# Designing a minibinder for protein phosphatase 2 regulatory subunit Bdelta

The target is protein phosphatase 2 regulatory subunit Bdelta from Boreoeutheria, possibly a single domain of it.

Target sequence: MKHIVDIKPANMEELTEVITAAEFHPHQCNVFVYSSSKGTIRLCDMRSSALCDRHSKFFEEPEDPSSRSFFSEIISSISDVKFSHSGRYMMTRDYLSVKVWDLNMESRPVETHQVHEYLRSKLCSLYENDCIFDKFECCWNGPDSAIMTGSYNNFFRMFDRNTRRDVTLEASRENSKPRASLKPRRVCPGGKRKKDEISVDSLDFNKKILHTAWHPNDNIIAVAATNNLYIFQDKVN

Starting binder sequence: GSKIEEIKKLLKEKFGGNITVKFDEDDDNILIVKIKDDNDSSEAMSILKFLFKNGVDSVKVSLYDDDDDDDDDYVLFRIRQN

Here is the predicted structure of the unmutated complex.
Amino acid sequence: MKHIVDIKPANMEELTEVITAAEFHPHQCNVFVYSSSKGTIRLCDMRSSALCDRHSKFFEEPEDPSSRSFFSEIISSISDVKFSHSGRYMMTRDYLSVKVWDLNMESRPVETHQVHEYLRSKLCSLYENDCIFDKFECCWNGPDSAIMTGSYNNFFRMFDRNTRRDVTLEASRENSKPRASLKPRRVCPGGKRKKDEISVDSLDFNKKILHTAWHPNDNIIAVAATNNLYIFQDKVN
Amino acid sequence: GSKIEEIKKLLKEKFGGNITVKFDEDDDNILIVKIKDDNDSSEAMSILKFLFKNGVDSVKVSLYDDDDDDDDDYVLFRIRQN
């Protein structure tokens, strides 16, 4: 016998937040989470919470009043939520970050990984061009030891949970190689800094990686760019 | 030696038969790795995983279609470690 879990608030006039993502627990078939446009997450059990009108747990990070801005609500919206494969953790992606939550610690995340914090100075222009509403996803690797998520300019990020190292990756497809000697390259004295530095003004916000996937068992990742699906794997010869 | 030089050495030890590795002509904080076999992902994920574990700052992976050469596409990694 099945019943429907009603997640609507008791007072419909107070419905000011939107459910943005949901996922079932990988091992407990009646447990699920859902996230909101206000940066909150609710953990629910379909069987036990139906009579008590209570979600099991509510996860919300305290807001720093000194950092509040017009964009604070918009960028706090959670675009994706994923349980770790073990089922002990969940992660949430918002506009600027990925947060990892221990299901036993409701008051704050245990990890915060900044994806593209340098965009904070450009939120006004990202609002004007609607990019601030882009919904990025995130994924765990099979062992739950790393996280991957996308960004603009065909960048994507990998974060190692144990070493706290991170890498910025970029995927590109070129139709022809530039003629390397056609124009002389500038050789600057002591020139260790080249055009590889990230300049916010040079980023292409039309190139977005919104969807990423990490194979649960094999060394395979997929990243969906605007015009391409990139699959990284090793060939079997 | 520096960390980027150690990464170059380890790349050659682990992948040497299948890749070429050299410093960028203009910036010795950048390694250029080319996969010899073709433009597909032969060992590409193993290389990315290695670079991730060694904590490089950034990696650009480019697929080149070389119309002016022997017709082989190739995969190139541009790796920065400061």

All structures here are computer models, and all binding outcomes are predicted from them rather than measured.

## Variant 1

D24->Q + D40->E + G55->W + D57->Y ranks far worse than the starting design, our template, and yields no reliable docking. Binder D57, in strand 3, makes a backbone hydrogen bond with target T168, while the three loop positions have little target contact. New bulk at 55 and 57 may crowd the strand pairing, but no swap is tested alone.

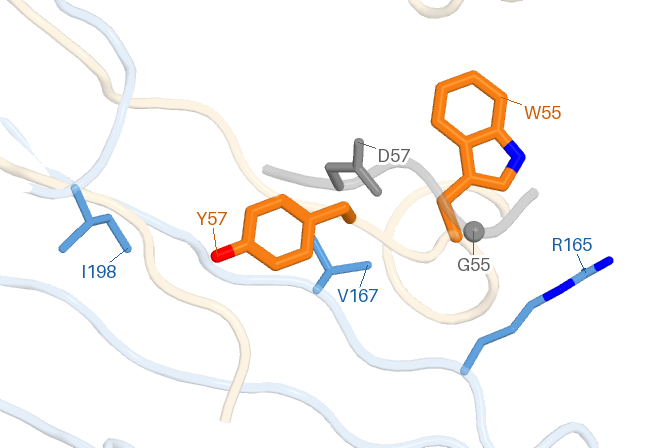
D57->Y and G55->W overlaid on the template's pose near target R165, V167 and I198, with old side chains gray, new ones orange and target residues blue. The close-ups each come from a single predicted structure, whose polar contacts are dashed; only those that persist from model to model count as bonds in the text.

## Variant 2

With V56->E + L63->P + D66->E + D69->E, the design falls far behind in the prediction and has no dependable pose. Binder L63 pairs its backbone with target S172 and E174, a pattern proline could disrupt because it lacks an amide hydrogen. Charging binder V56, which rests against target V167, is another possible cause.

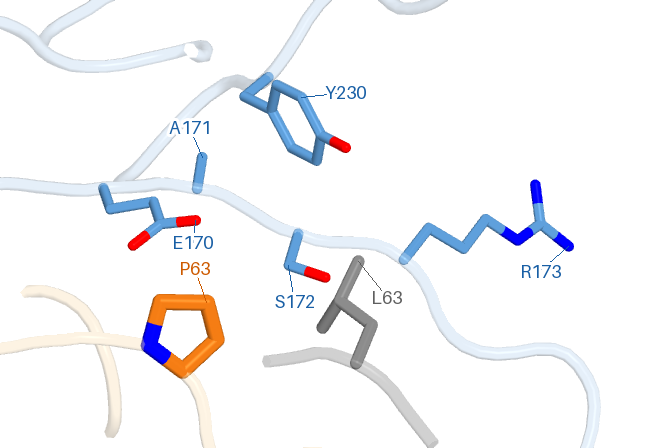
L63->P overlaid on the template's pose, beside target S172, R173 and Y230.

## Variant 3

L63->M alone ranks far worse, leaving the binder's placement uncertain. The template's leucine lies against target R173. Methionine is also hydrophobic and can make the same backbone bonds, so the contacts do not explain a loss this large.

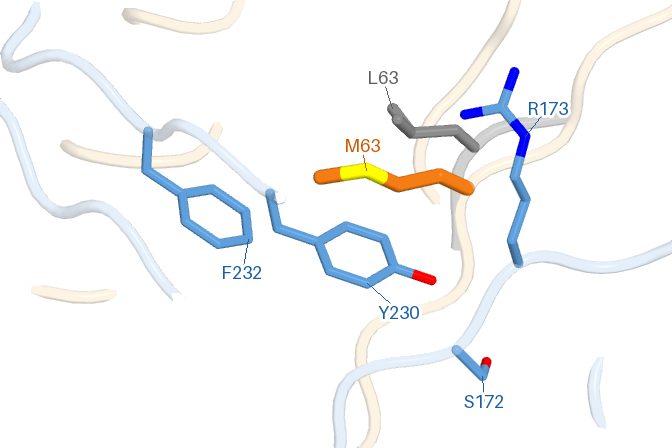
L63->M with target S172, R173, Y230 and F232.

## Variant 4

The modelled interface deteriorates sharply with K3->L + D28->N + L48->H + D57->E, and no convincing complex forms. Binder L48, in helix 2, sits against target L169 and F232, hydrophobic surroundings that probably suit histidine poorly. Position 57 changes too, however, so the cause remains open.

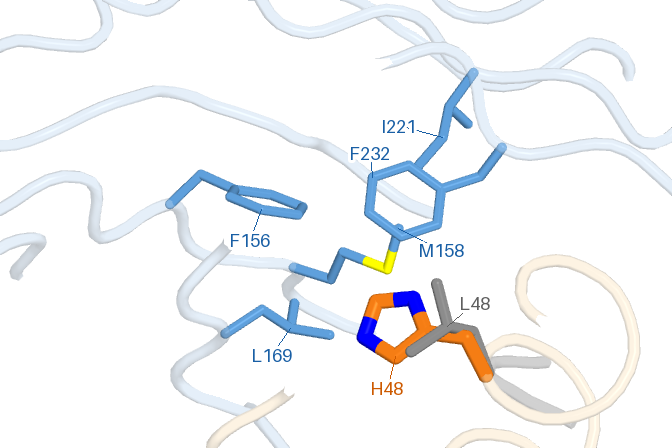
L48->H overlaid on the template's pose among target M158, L169, I221 and F232.

## Variant 5

D57->T comes out far behind in the prediction, without a trustworthy pose. Threonine usually suits strands and could keep the backbone bond to target T168, so the contacts offer no explanation. The swap does show that changing binder position 57 can be enough to lose the predicted docking.

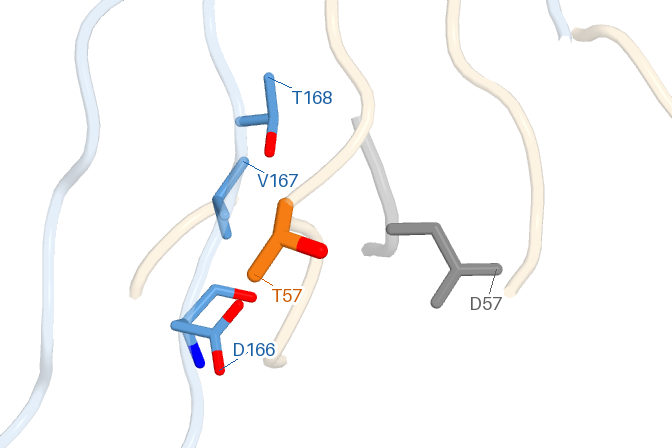
D57->T overlaid on the template's pose, next to target D166, V167 and T168.

## Variant 6

D26->H + S41->T + K49->R + F52->W ranks far worse, and the binder docks differently. Binder F52 originally nestles among target A146, M158, F159, D160 and V167, whereas W52 lies along target A213 to P216 and I220. Binder R49 trades a hydrogen bond with target N219 for a salt bridge with target E137. Tryptophan may be too large for the original pocket, though the other swaps could also drive the move.

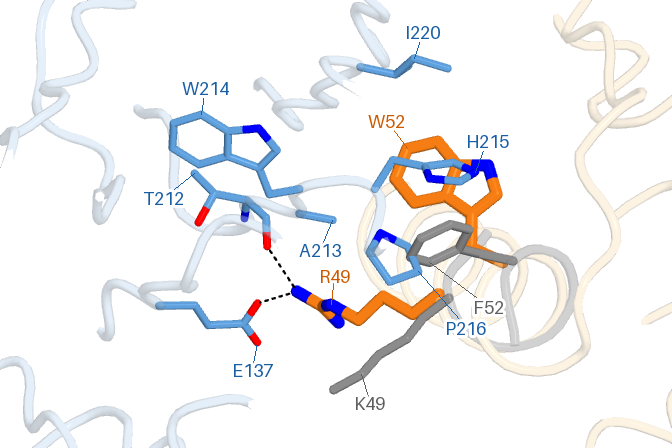
F52->W and K49->R, with the old binder overlaid on the new pose, near target E137, W214 and P216.

## Variant 7

For D27->E + D40->K + N54->Y + D69->Q, the modelled interface deteriorates greatly and no pose is credible. These binder positions at most graze the target. Lysine at 40 might repel nearby target K235, but such faint contacts leave the result largely unexplained.

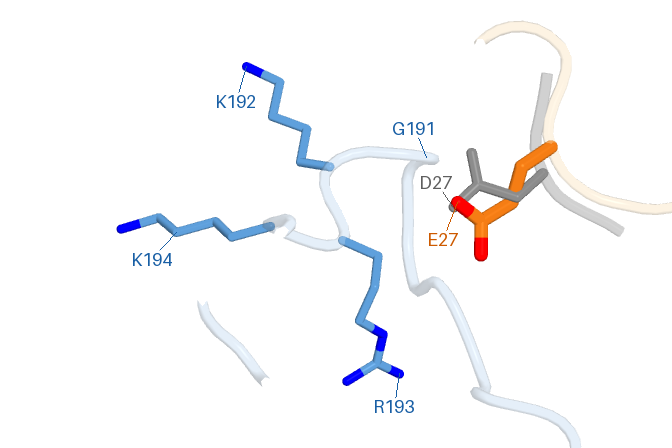
D27->E near target G191, K192, R193 and K194.

## Variant 8

S46->N ranks far worse and loses reliable docking. Binder S46, in helix 2, hydrogen-bonds to target D234 through both backbone and side chain. The larger asparagine probably cannot reproduce the close geometry of serine's hydroxyl.

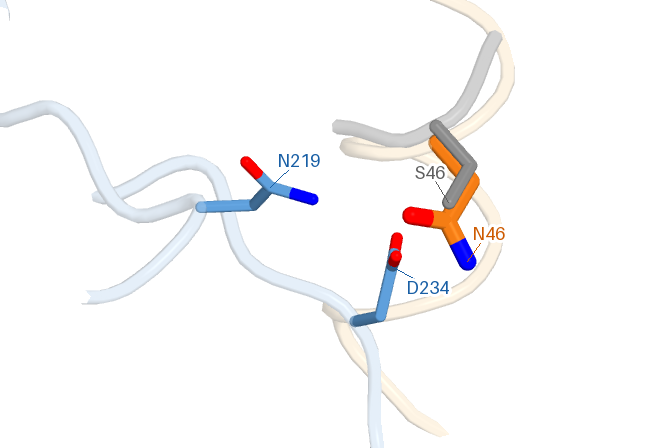
S46->N overlaid on the template's pose, beside target N219 and D234.

## Variant 9

V61->I comes out ahead in the prediction and becomes the template. This strand 3 residue keeps its backbone bonds to target E170 and S172 and its contact with target F232. Isoleucine retains valine's strand-friendly branching, and its extra carbon plausibly fills the space better. Meanwhile, binder K49 settles against target N219, and binder L48 loses touch with target F232.

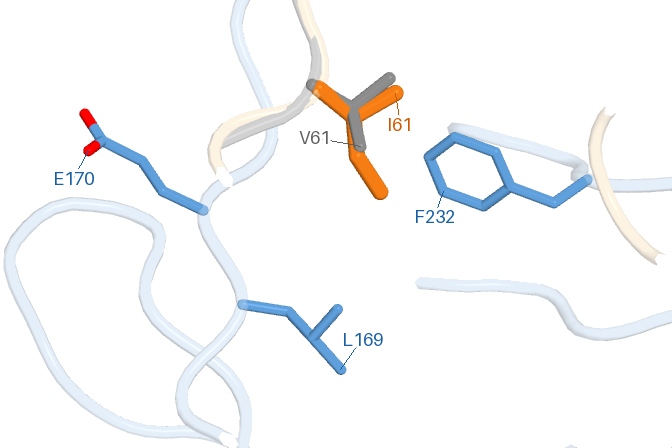
V61->I with target L169, E170 and F232.

## Variant 10

L63->E ranks worse than the new template. The backbone bonds to target S172 and E174 survive, but the contact that leucine now makes with target Y230 disappears. Given the methionine result on the earlier template, leucine's shape may matter as well as its hydrophobicity.

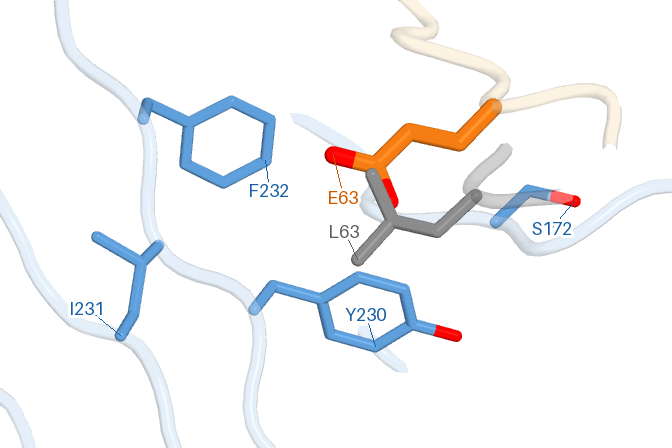
L63->E near target S172, Y230 and F232.

## Variant 11

E43->S + F52->V + V59->H + I61->G lands far behind in the prediction, with no secure placement. The swaps shrink binder F52 in its pocket, put a polar ring where binder V59 meets target L169, and remove the binder side chain facing target F232. Any of these could undermine hydrophobic packing.

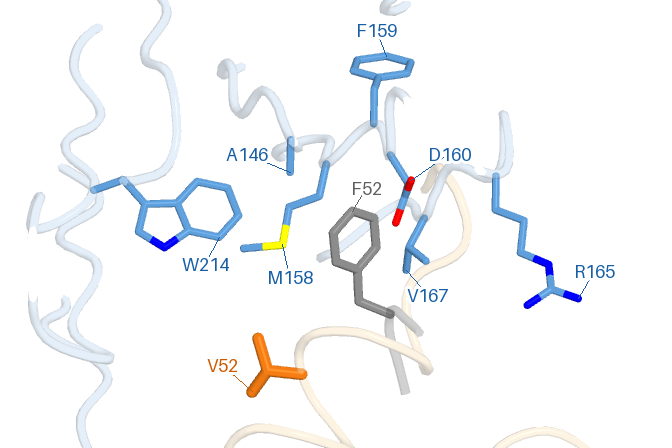
F52->V overlaid on the template's pose among target A146, M158, F159 and V167.

## Variant 12

The modelled interface improves with S42->E + A44->S + K49->L + S62->T, and all four swaps enter the template. Binder E42 keeps its backbone bond to target K235 and now also leans against that oppositely charged residue. Binder S44 preserves the backbone bond to target D234, while L49 gives up its hydrogen bond to target N219 but stays in contact. Binder T62 rests on target S172 and E174, which serine only brushed.

Elsewhere, binder E25 and K60 form salt bridges with target R185 and E170, respectively, and binder V56 leaves target V167. Closer packing may explain the gain, but no single swap can be credited.

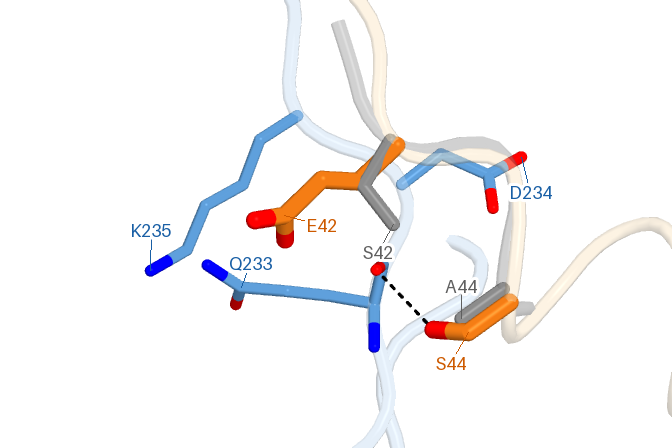
S42->E and A44->S alongside target Q233, D234 and K235.

## Variant 13

D57->F + K60->G + Y64->Q + N82->S ranks far worse and has no well-defined pose. Glycine removes binder K60's salt bridge with target E170 and may loosen strand 3. Binder Y64, against target E174 and S176, and binder N82, bonded to target D196, both shrink. Binder D57 sits near the like-charged target D196, yet every variant replacing it has fared poorly.

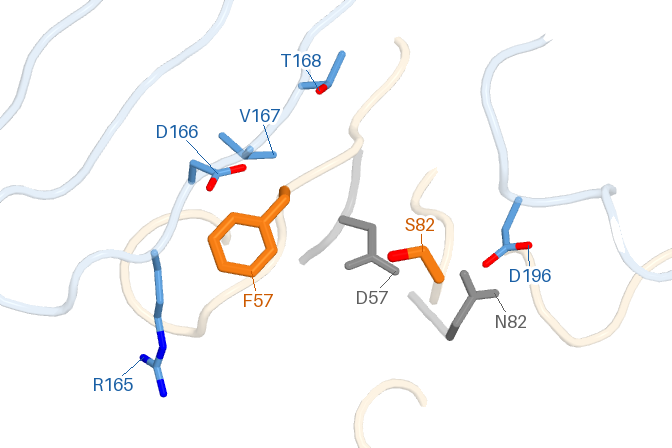
D57->F and N82->S overlaid on the template's pose, near target V167, T168 and D196.

## Variant 14

D65->E ranks about level with the template and is not kept. At this end of strand 3, either acid forms a salt bridge with target R173 and a backbone bond with target E174. Glutamate adds backbone bonding to target S176, perhaps offset by the loss of binder E25's bridge to target R185 and binder L63's contact with target Y230.

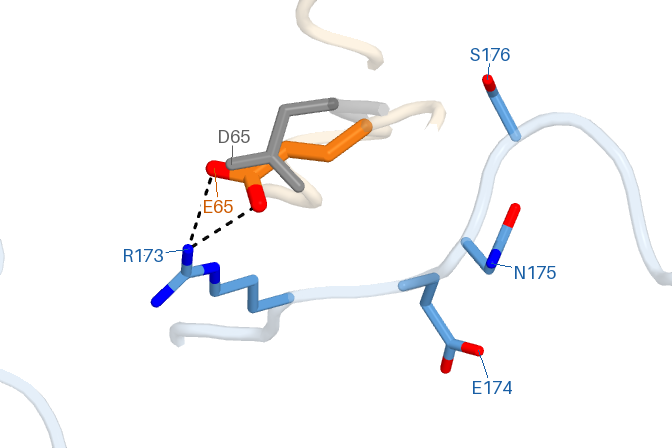
D65->E with target R173, E174, N175 and S176.

## Variant 15

K34->R leaves the prediction essentially unchanged, so the template stays. Neither side chain at this strand 2 position makes lasting target contact. Binder E25's bridge to target R185 vanishes again, suggesting that it contributes little.

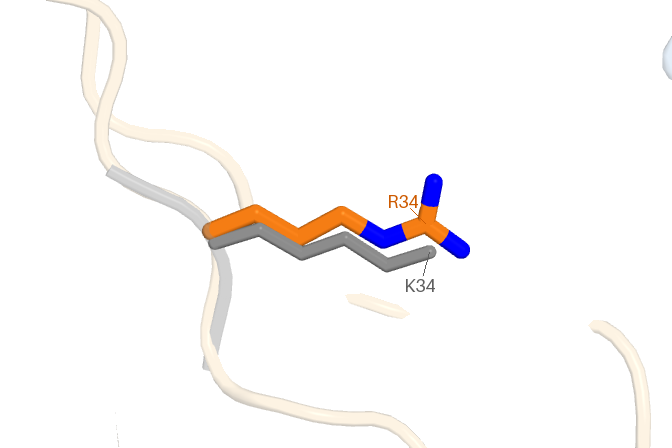
K34->R, with no target residue close enough to draw.

## Variant 16

With E25->D + F52->Y + I61->A + L63->F, the modelled interface deteriorates substantially. Binder Y52 gains hydrogen bonds to target D160 but loses target A146, and binder D25 no longer reaches target R185. Binder A61 still touches target F232, as does F63, which also meets target Y230. The strand pairing persists, so poorer fit at 52, 61 or 63 is a plausible, unconfirmed cause.

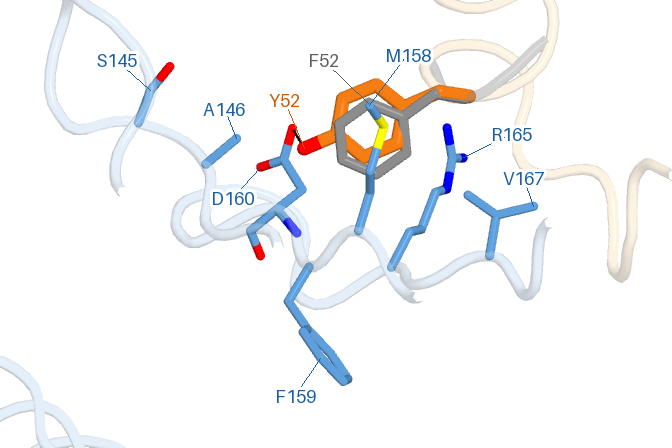
F52->Y among target A146, M158, D160 and V167.

## What the target wants

The best design is variant 12, carrying S42->E + A44->S + K49->L + V61->I + S62->T. It ranks far better than the start, and its interface is predicted with confidence.

Final binder sequence: GSKIEEIKKLLKEKFGGNITVKFDEDDDNILIVKIKDDNDSEESMSILLFLFKNGVDSVKITLYDDDDDDDDDYVLFRIRQN

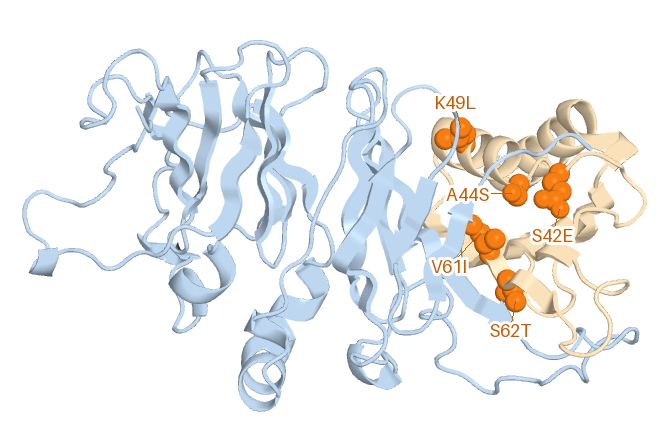
The final complex, with the target pale blue, the binder pale orange and side chains changed from the start as orange spheres.

The predictions favor a binder strand, residues 57 to 65, paired with target T168 to E174. They favor hydrophobic side chains along it: binder V59 on target L169, I61 on target F232 and L63 on target Y230. Binder K60 and D65 complement the charges of target E170 and R173.

In helix 2, the favored design places binder F52 in the pocket around target M158 and V167, L48 on target M158 and L169, and M45 on target I221 and F232. A small hydroxyl at binder 46 suits target D234.

The single swaps argue against replacing binder S46, D57 or L63. Less directly, the combined swaps argue against resizing binder F52, shrinking I61 or making the hydrophobic contacts polar. Conservative changes at binder 34 and 65 bring no predicted benefit.